# Mutating a minibinder against a DUF4174 domain-containing protein

The target is a DUF4174 domain-containing protein from Alphaproteobacteria.

Target sequence: MTRTLALVFSALFPLVAMAADGSAPADEDFVRPAGDSELSEYLWVNRPIVVFADTPADPRFRQQIDMLLEGEAAMRDRDVVVLTDTDPSARSPIRSQLRPRGFQMVFVDKDGVVKLRKPSPWSTREIGRSIDKTPLREREIRERREGG

Starting binder: PSPAERERLERLYEYYLQQYEQLKAQVTALMEEMDGDDGDDEEELQREAEAYWDEMGELARRMQEIEARLAQ

Structure prediction before any mutation:
């Protein structure tokens, strides 16, 4: 036996190594832990996509995060931030408010209203379509054309 | 665990990891197919993807149990 398992954990650790200090730009961390934050912090600024799972090893969770990262530019254009919560026992404020079961992807619009809740991963194309059908996004697009 | 038991657990872990990675590749391809296709078989593709995620979850649990044994 000449090999060890030391490299086995690489897939589990990349999500932990996010930006570390408080001097970073406001939109540096597209994906960030929900932590102790509250949904009210995002009102009229961002559209939270909250991704819940019972463990960080949940394959649906990993799939959803991978897809969101691949579509980051399109999601950022819609002011999306991705919040993760993979520890039910921490009882984060956002988990207490949204009360998920198992894996869930939850879209909260800029007005703080939950617009959809899915028990399986969705592509960024489907998420974008859902955002674009909201009255608020329709207004944003119209204003962009007229103000342009 | 003994050296022999440790080697057995490491081989079993590698086997589960290989199965997990094969399923991950398959479900990723299914998601890309569903994203670009609105044909009649989308519900079947969704059921297939759900089955793959469930199997991957079981493999992940088994791998975590092996990790716990190896840490003793």

All structures and binding effects described here are computed, not measured.

## G36E + Q64K

Is the G36E + Q64K variant predicted to lose affinity for the target?

Result: Yes, predicted affinity falls, and the baseline stays. Binder position 36, in helix 1, makes no stable contact as glycine or glutamate. In helix 2, Gln64 grazes target Ala57, whereas Lys64 brushes target Glu41, Leu43 and Val45 in a shifted pose. The new positive charge may encourage that shift, but the mutations are not separated here.

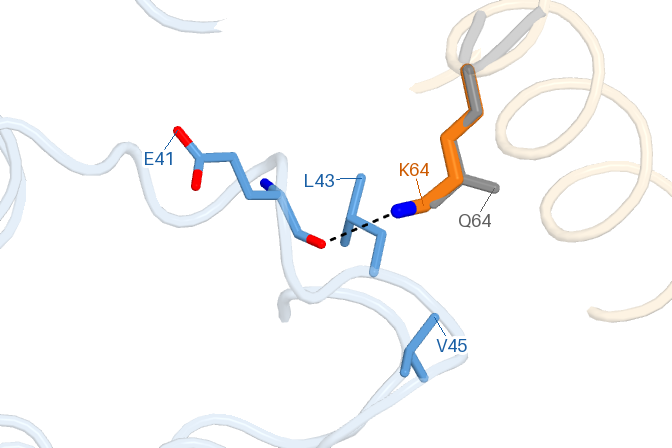
Q64K near target Glu41, Leu43 and Val45, with the old side chain gray, the new one orange and target residues blue. In every panel, a dashed line is a polar contact in that particular model; a bond that most other predictions lack is treated as absent in the text.

## G36E

Does G36E alone weaken modelled binding?

Result: No, modelled binding looks about the same, and the mutation is not kept. Binder Glu36, like the glycine it replaces, finds no lasting partner. This points to Q64K, alone or in combination, as the source of the previous loss.

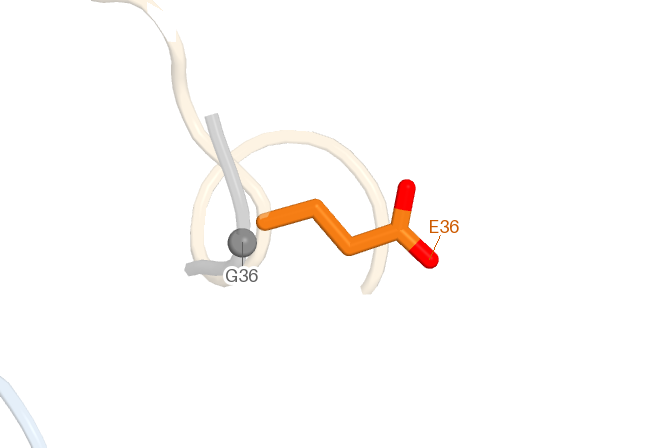
G36E, with no target residue close enough to be drawn.

## E7R + Y20R + T28A + D35E

Is the target expected to be bound less tightly after E7R + Y20R + T28A + D35E?

Result: Yes, far less tightly in the prediction, and the variant is dropped. It has no reliable pose, so only the old contacts offer clues. Binder Asp35 hydrogen-bonds to target Ser123 and forms a salt bridge and a backbone hydrogen bond with target Arg125. Glutamate keeps the charge, but its extra length may spoil this geometry.

Elsewhere in helix 1, Tyr20 and Thr28 touch the target only lightly, and Glu7 has no stable contact. No single mutation can be blamed.

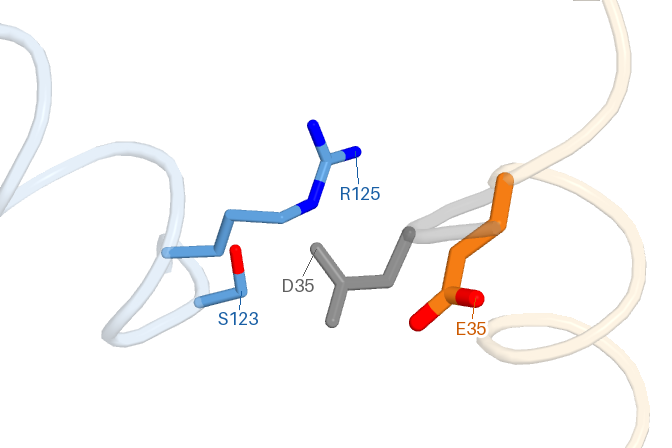
D35E on the baseline pose, beside target Ser123 and Arg125.

## V27K + E67L

True or false: relative to the baseline, V27K + E67L is predicted to favor binding.

Result: False; it is predicted to disfavor binding and is set aside. The binder adopts a different pose. Its Val27 gives up a light touch on target Gln63, and Lys27 forms a salt bridge with target Glu70. Its Glu67 lies against target Phe9, while Leu67 lies against Ala57. These new contacts apparently do not make up for leaving the earlier arrangement.

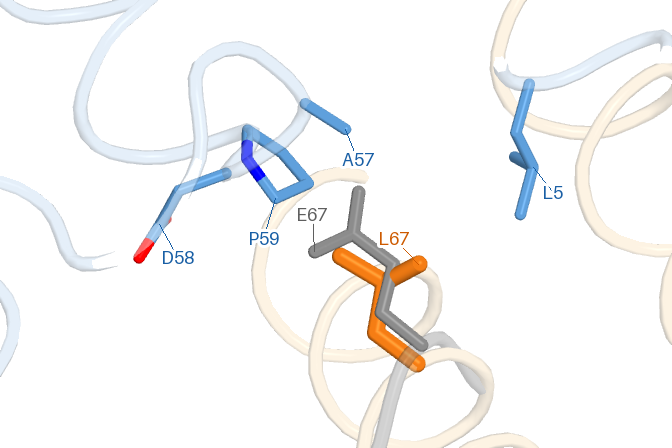
E67L with target Leu5, Ala57, Asp58 and Pro59.

## E48Q + W53F + A60V + E67Q

Which way does predicted affinity move with E48Q + W53F + A60V + E67Q?

Result: Upward in the prediction, and this variant becomes the baseline. All the mutations lie in binder helix 2. Phe53 keeps the tryptophan's packing against target Pro59, Arg60 and Pro121 and adds Gln63. Val60 brushes target Pro59 as well as Ala57, and binder Glu50 gains a backbone hydrogen bond with target Arg60.

Position 48 has no stable contact before or after, and Gln67 loses the contact with target Phe9. The smaller ring at 53 may seat better between the prolines, though its contribution is not isolated.

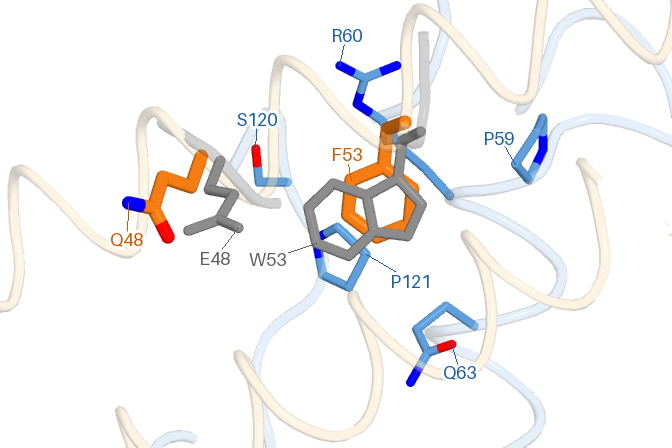
W53F and E48Q with target Pro59, Arg60, Gln63, Ser120 and Pro121.

## M31F + E50D

Could M31F + E50D boost the binder's computed affinity?

Result: No, computed affinity drops sharply, and the baseline stands. No dependable pose emerges. In the baseline, binder Met31 rests against target Met67 and Pro121, while binder Glu50 forms a salt bridge with target Arg60 and a hydrogen bond with Ser120. A rigid ring might crowd the first site, or the shorter aspartate might fall short at the second. This variant cannot tell us which.

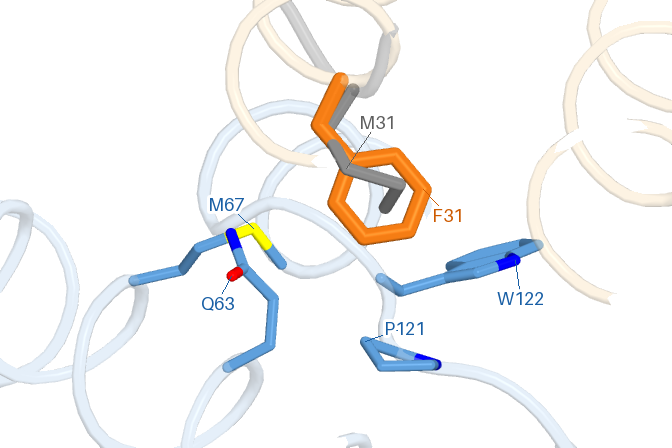
M31F on the baseline pose, with target Gln63, Met67, Pro121 and Trp122.

## F53E

Does the F53E variant lose predicted affinity for the target?

Result: Yes, much of the predicted affinity is lost, and Phe53 stays. The variant cannot be placed on the target with confidence. The binder's ring normally covers target Pro59, Arg60, Gln63 and Pro121. Glutamate could in principle pair with the arginine, but it offers the prolines little nonpolar surface and is costly to bury. The site seems to need hydrophobic packing more than another charge.

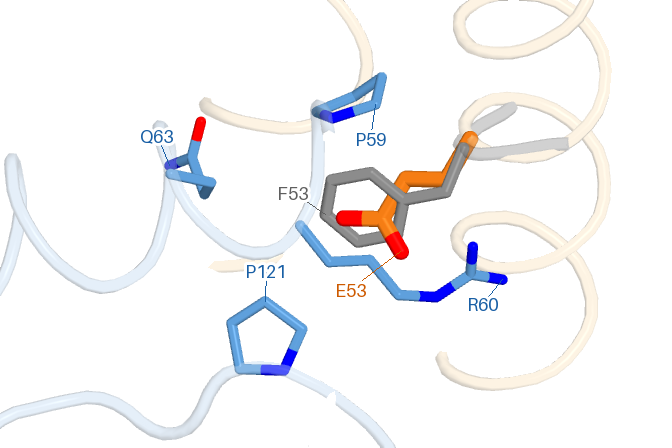
F53E on the baseline pose, among target Pro59, Arg60, Gln63 and Pro121.

## M31F

Does M31F alone weaken binding in the model?

Result: No, it strengthens modelled binding and joins the baseline. Binder Phe31 retains the contacts with target Met67 and Pro121 and also reaches Gln63. The broad ring probably fills this patch better than methionine, even though binder Glu50 loses its backbone hydrogen bond with target Arg60.

The large loss with M31F + E50D therefore points to E50D. At that position, the right charge on a shorter side chain does not appear to be enough.

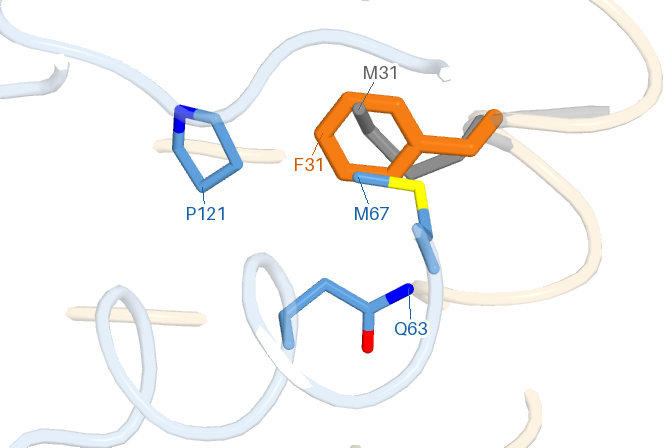
M31F with target Gln63, Met67 and Pro121.

## T28G + E50T + D54E + M56D

Will the target be bound less tightly in the model after T28G + E50T + D54E + M56D?

Result: Yes, modelled binding is far looser, and none of these mutations is kept. The pose is too uncertain to read. Binder Glu50 and Asp54 both form salt bridges with target Arg60 in the baseline; Thr50 removes one charge and Glu54 repositions the other. Asp56 puts a charge where methionine packs against target Pro59, and Gly28 may loosen helix 1. Any of these could contribute.

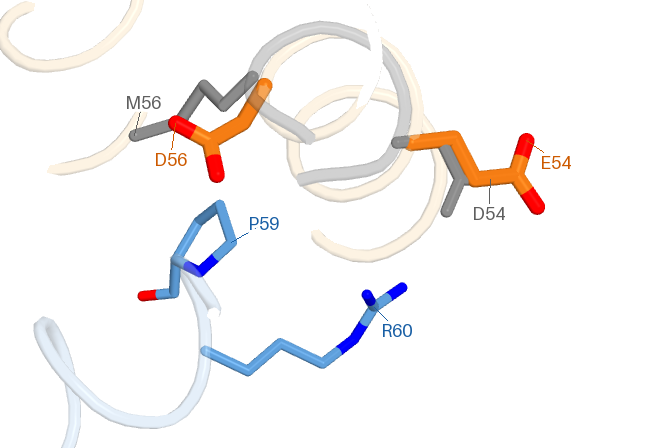
M56D and D54E on the baseline pose, with target Pro59 and Arg60.

## V27S + F31R

True or false: V27S + F31R is expected to favor binding over the baseline.

Result: False; it is expected to disfavor binding strongly and is discarded. No credible pose is found. In the baseline, binder Val27 packs against target Gln63, and Phe31, a helical turn away, covers Gln63, Met67 and Pro121. A small polar residue and a charged one probably leave this patch without a nonpolar partner, although their shares of the loss are unknown.

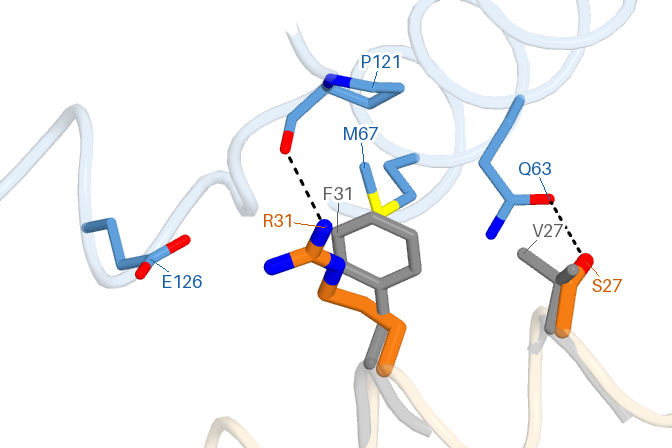
F31R and V27S with target Gln63, Met67, Pro121 and Glu126.

## E32K + D37N

In which direction does computed affinity move with E32K + D37N?

Result: Computed affinity moves upward, and both mutations enter the baseline. The contacts do not explain the gain. Binder position 32 has no stable partner either way, and loop residue Asn37 loses the aspartate's faint contact with target Arg125. Making this very acidic stretch of the binder less negative may ease internal repulsion, but that is conjecture.

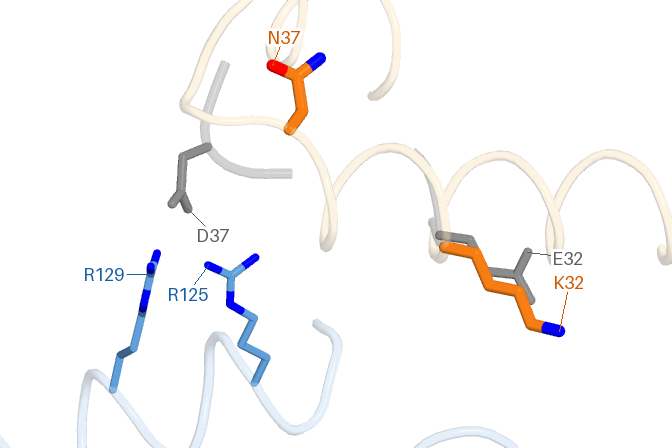
D37N and E32K with target Arg125 and Arg129.

## G57S

Could G57S boost predicted affinity?

Result: No, predicted affinity stays about level, and Gly57 remains. In binder helix 2, the glycine grazes target Pro59, and serine grazes Arg60 too. There seems to be room for a small side chain, but it makes no firm interaction.

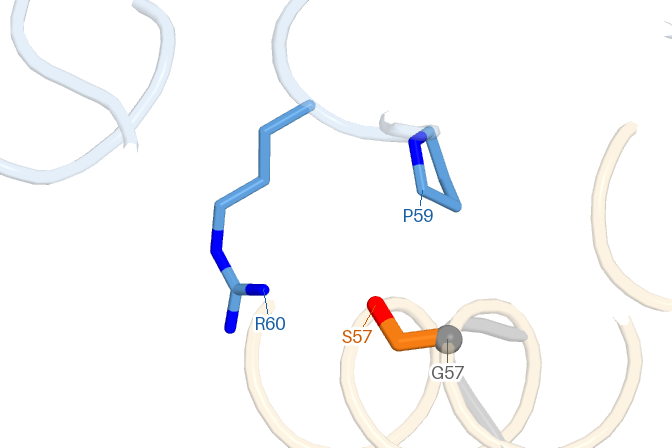
G57S beside target Pro59 and Arg60.

## F31I + E42Q + E50L + F53L

Is the F31I + E42Q + E50L + F53L variant expected to lose affinity?

Result: Yes, the expected loss is large, and the baseline is unchanged. The model gives no trustworthy pose. Ile31 and Leu53 remain hydrophobic but lack the flat rings that flank target Pro121. Leu50 can form neither the salt bridge with target Arg60 nor the side-chain hydrogen bond with Ser120. Gln42 removes a negative charge close to target Glu126, but any benefit is hidden by the accompanying mutations.

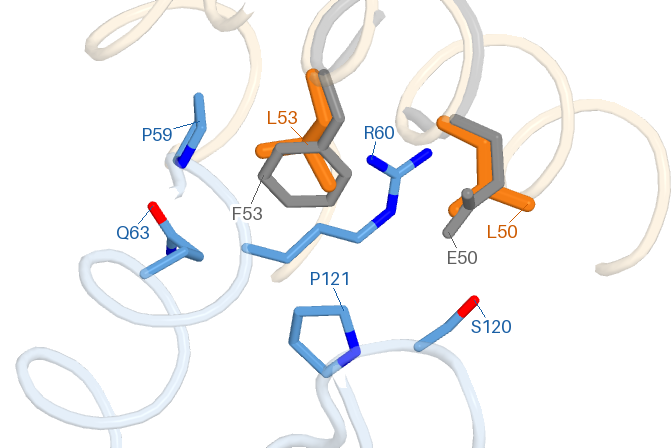
F53L and E50L on the baseline pose, with target Pro59, Arg60, Gln63, Ser120 and Pro121.

## K24E + Q46I + E50D + V60Q

Does K24E + Q46I + E50D + V60Q weaken computed binding?

Result: Yes, computed binding is much weaker, and the variant is not kept. The binder docks differently. Its Asp50 forms a salt bridge with target Arg101 in place of the links to Arg60 and Ser120, and the previously free position 46 also packs against Arg101. Binder Glu24 moves from near target Asp66 to Lys118 and the Arg117 backbone. Binder Gln60 leaves target Ala57 and Pro59 to hydrogen-bond with Trp122 and the Pro121 backbone.

These plausible contacts seem a poor trade for the baseline site. The loss fits the earlier E50D result without isolating that mutation.

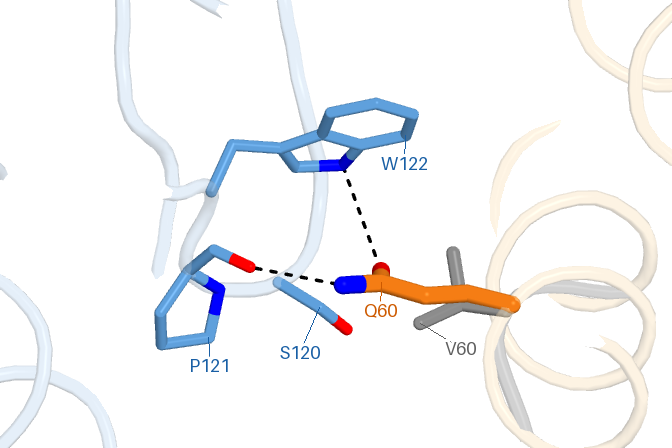
V60Q with target Ser120, Pro121 and Trp122.

## K24Y + M34K

Is the target predicted to be bound less tightly after K24Y + M34K?

Result: No, about equally tightly in the prediction, so the baseline stays. Binder Lys24 only skims target Asp66, whereas Tyr24 packs against Arg62 and Gln63 and hydrogen-bonds to their backbone and to Gln63 and Asp66. Binder Lys34 turns the methionine's light touch on target Arg125 into a backbone hydrogen bond.

Binder Glu21 also gains a salt bridge with target Arg62, while binder Thr28 and Gln46 hydrogen-bond to target Gln63 and Ser120, respectively. The added contacts would suggest a gain, yet none appears.

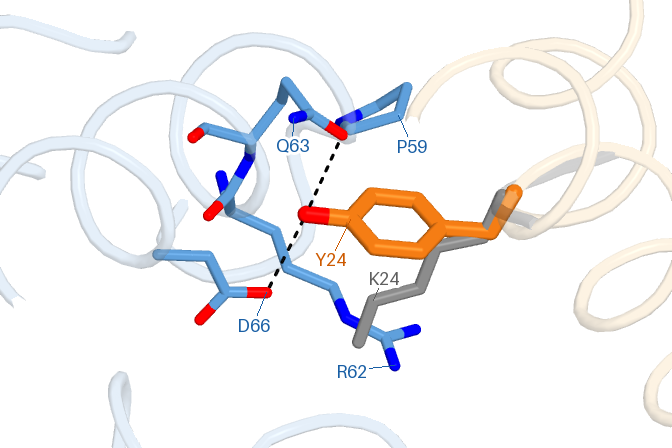
K24Y, paired here with M34K, beside target Pro59, Arg62, Gln63 and Asp66.

## K24Y

True or false: K24Y alone would favor modelled binding relative to the baseline.

Result: False; modelled binding is essentially unaffected, and Lys24 stays. Binder Tyr24 makes the same contacts, and the Glu21 and Thr28 interactions return. M34K is therefore unlikely to be masking a benefit. The new polar bonds may merely replace bonds to water.

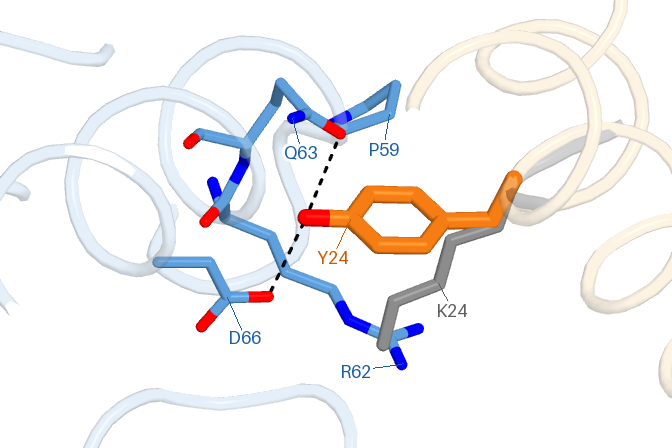
K24Y alone beside target Pro59, Arg62, Gln63 and Asp66.

## What this target wants from a binder

The best design carries M31F + E32K + D37N + E48Q + W53F + A60V + E67Q. It is predicted to bind far better than the starting binder, and its interface is modelled with confidence.

Final binder: PSPAERERLERLYEYYLQQYEQLKAQVTALFKEMDGNDGDDEEELQRQAEAYFDEMGELVRRMQEIQARLAQ

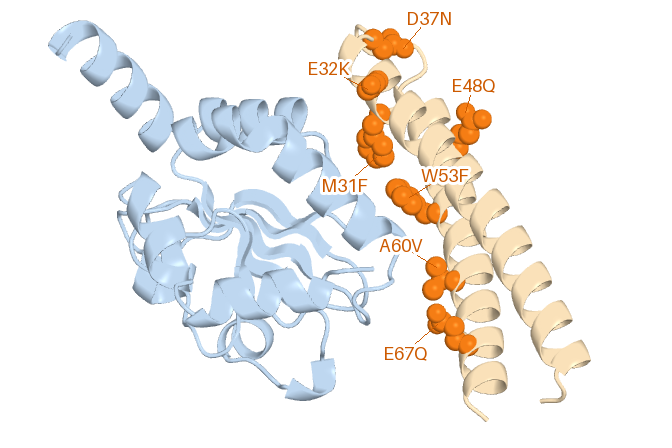
The final complex, with the target pale blue, the binder pale orange and side chains that differ from the start as orange spheres.

The predictions favor aromatic rings at binder positions 31 and 53. Phe31 covers target Met67, Phe53 covers Pro59 and Arg60, and both meet Gln63 and Pro121. Nonpolar Val27 and Met56 extend the packing to target Gln63 and Pro59, respectively.

Around this core, the predictions favor keeping the binder's acidic residues at their present lengths. Glu50 and Asp54 pair with target Arg60, Glu50 also reaches Ser120, and Asp35 hydrogen-bonds with target Ser123 and Arg125. The evidence is strongest for Glu50, since positions 35 and 54 change only alongside several others. Binder Asp35 and Glu42 sit near the like charge of target Glu126, and whether relieving that helps remains open.

The predictions argue against charged residues in place of the rings, shortening or neutralizing Glu50, and mutations that move the binder off this site. Extra contacts from positions 24, 34 and 57 bring no clear predicted gain.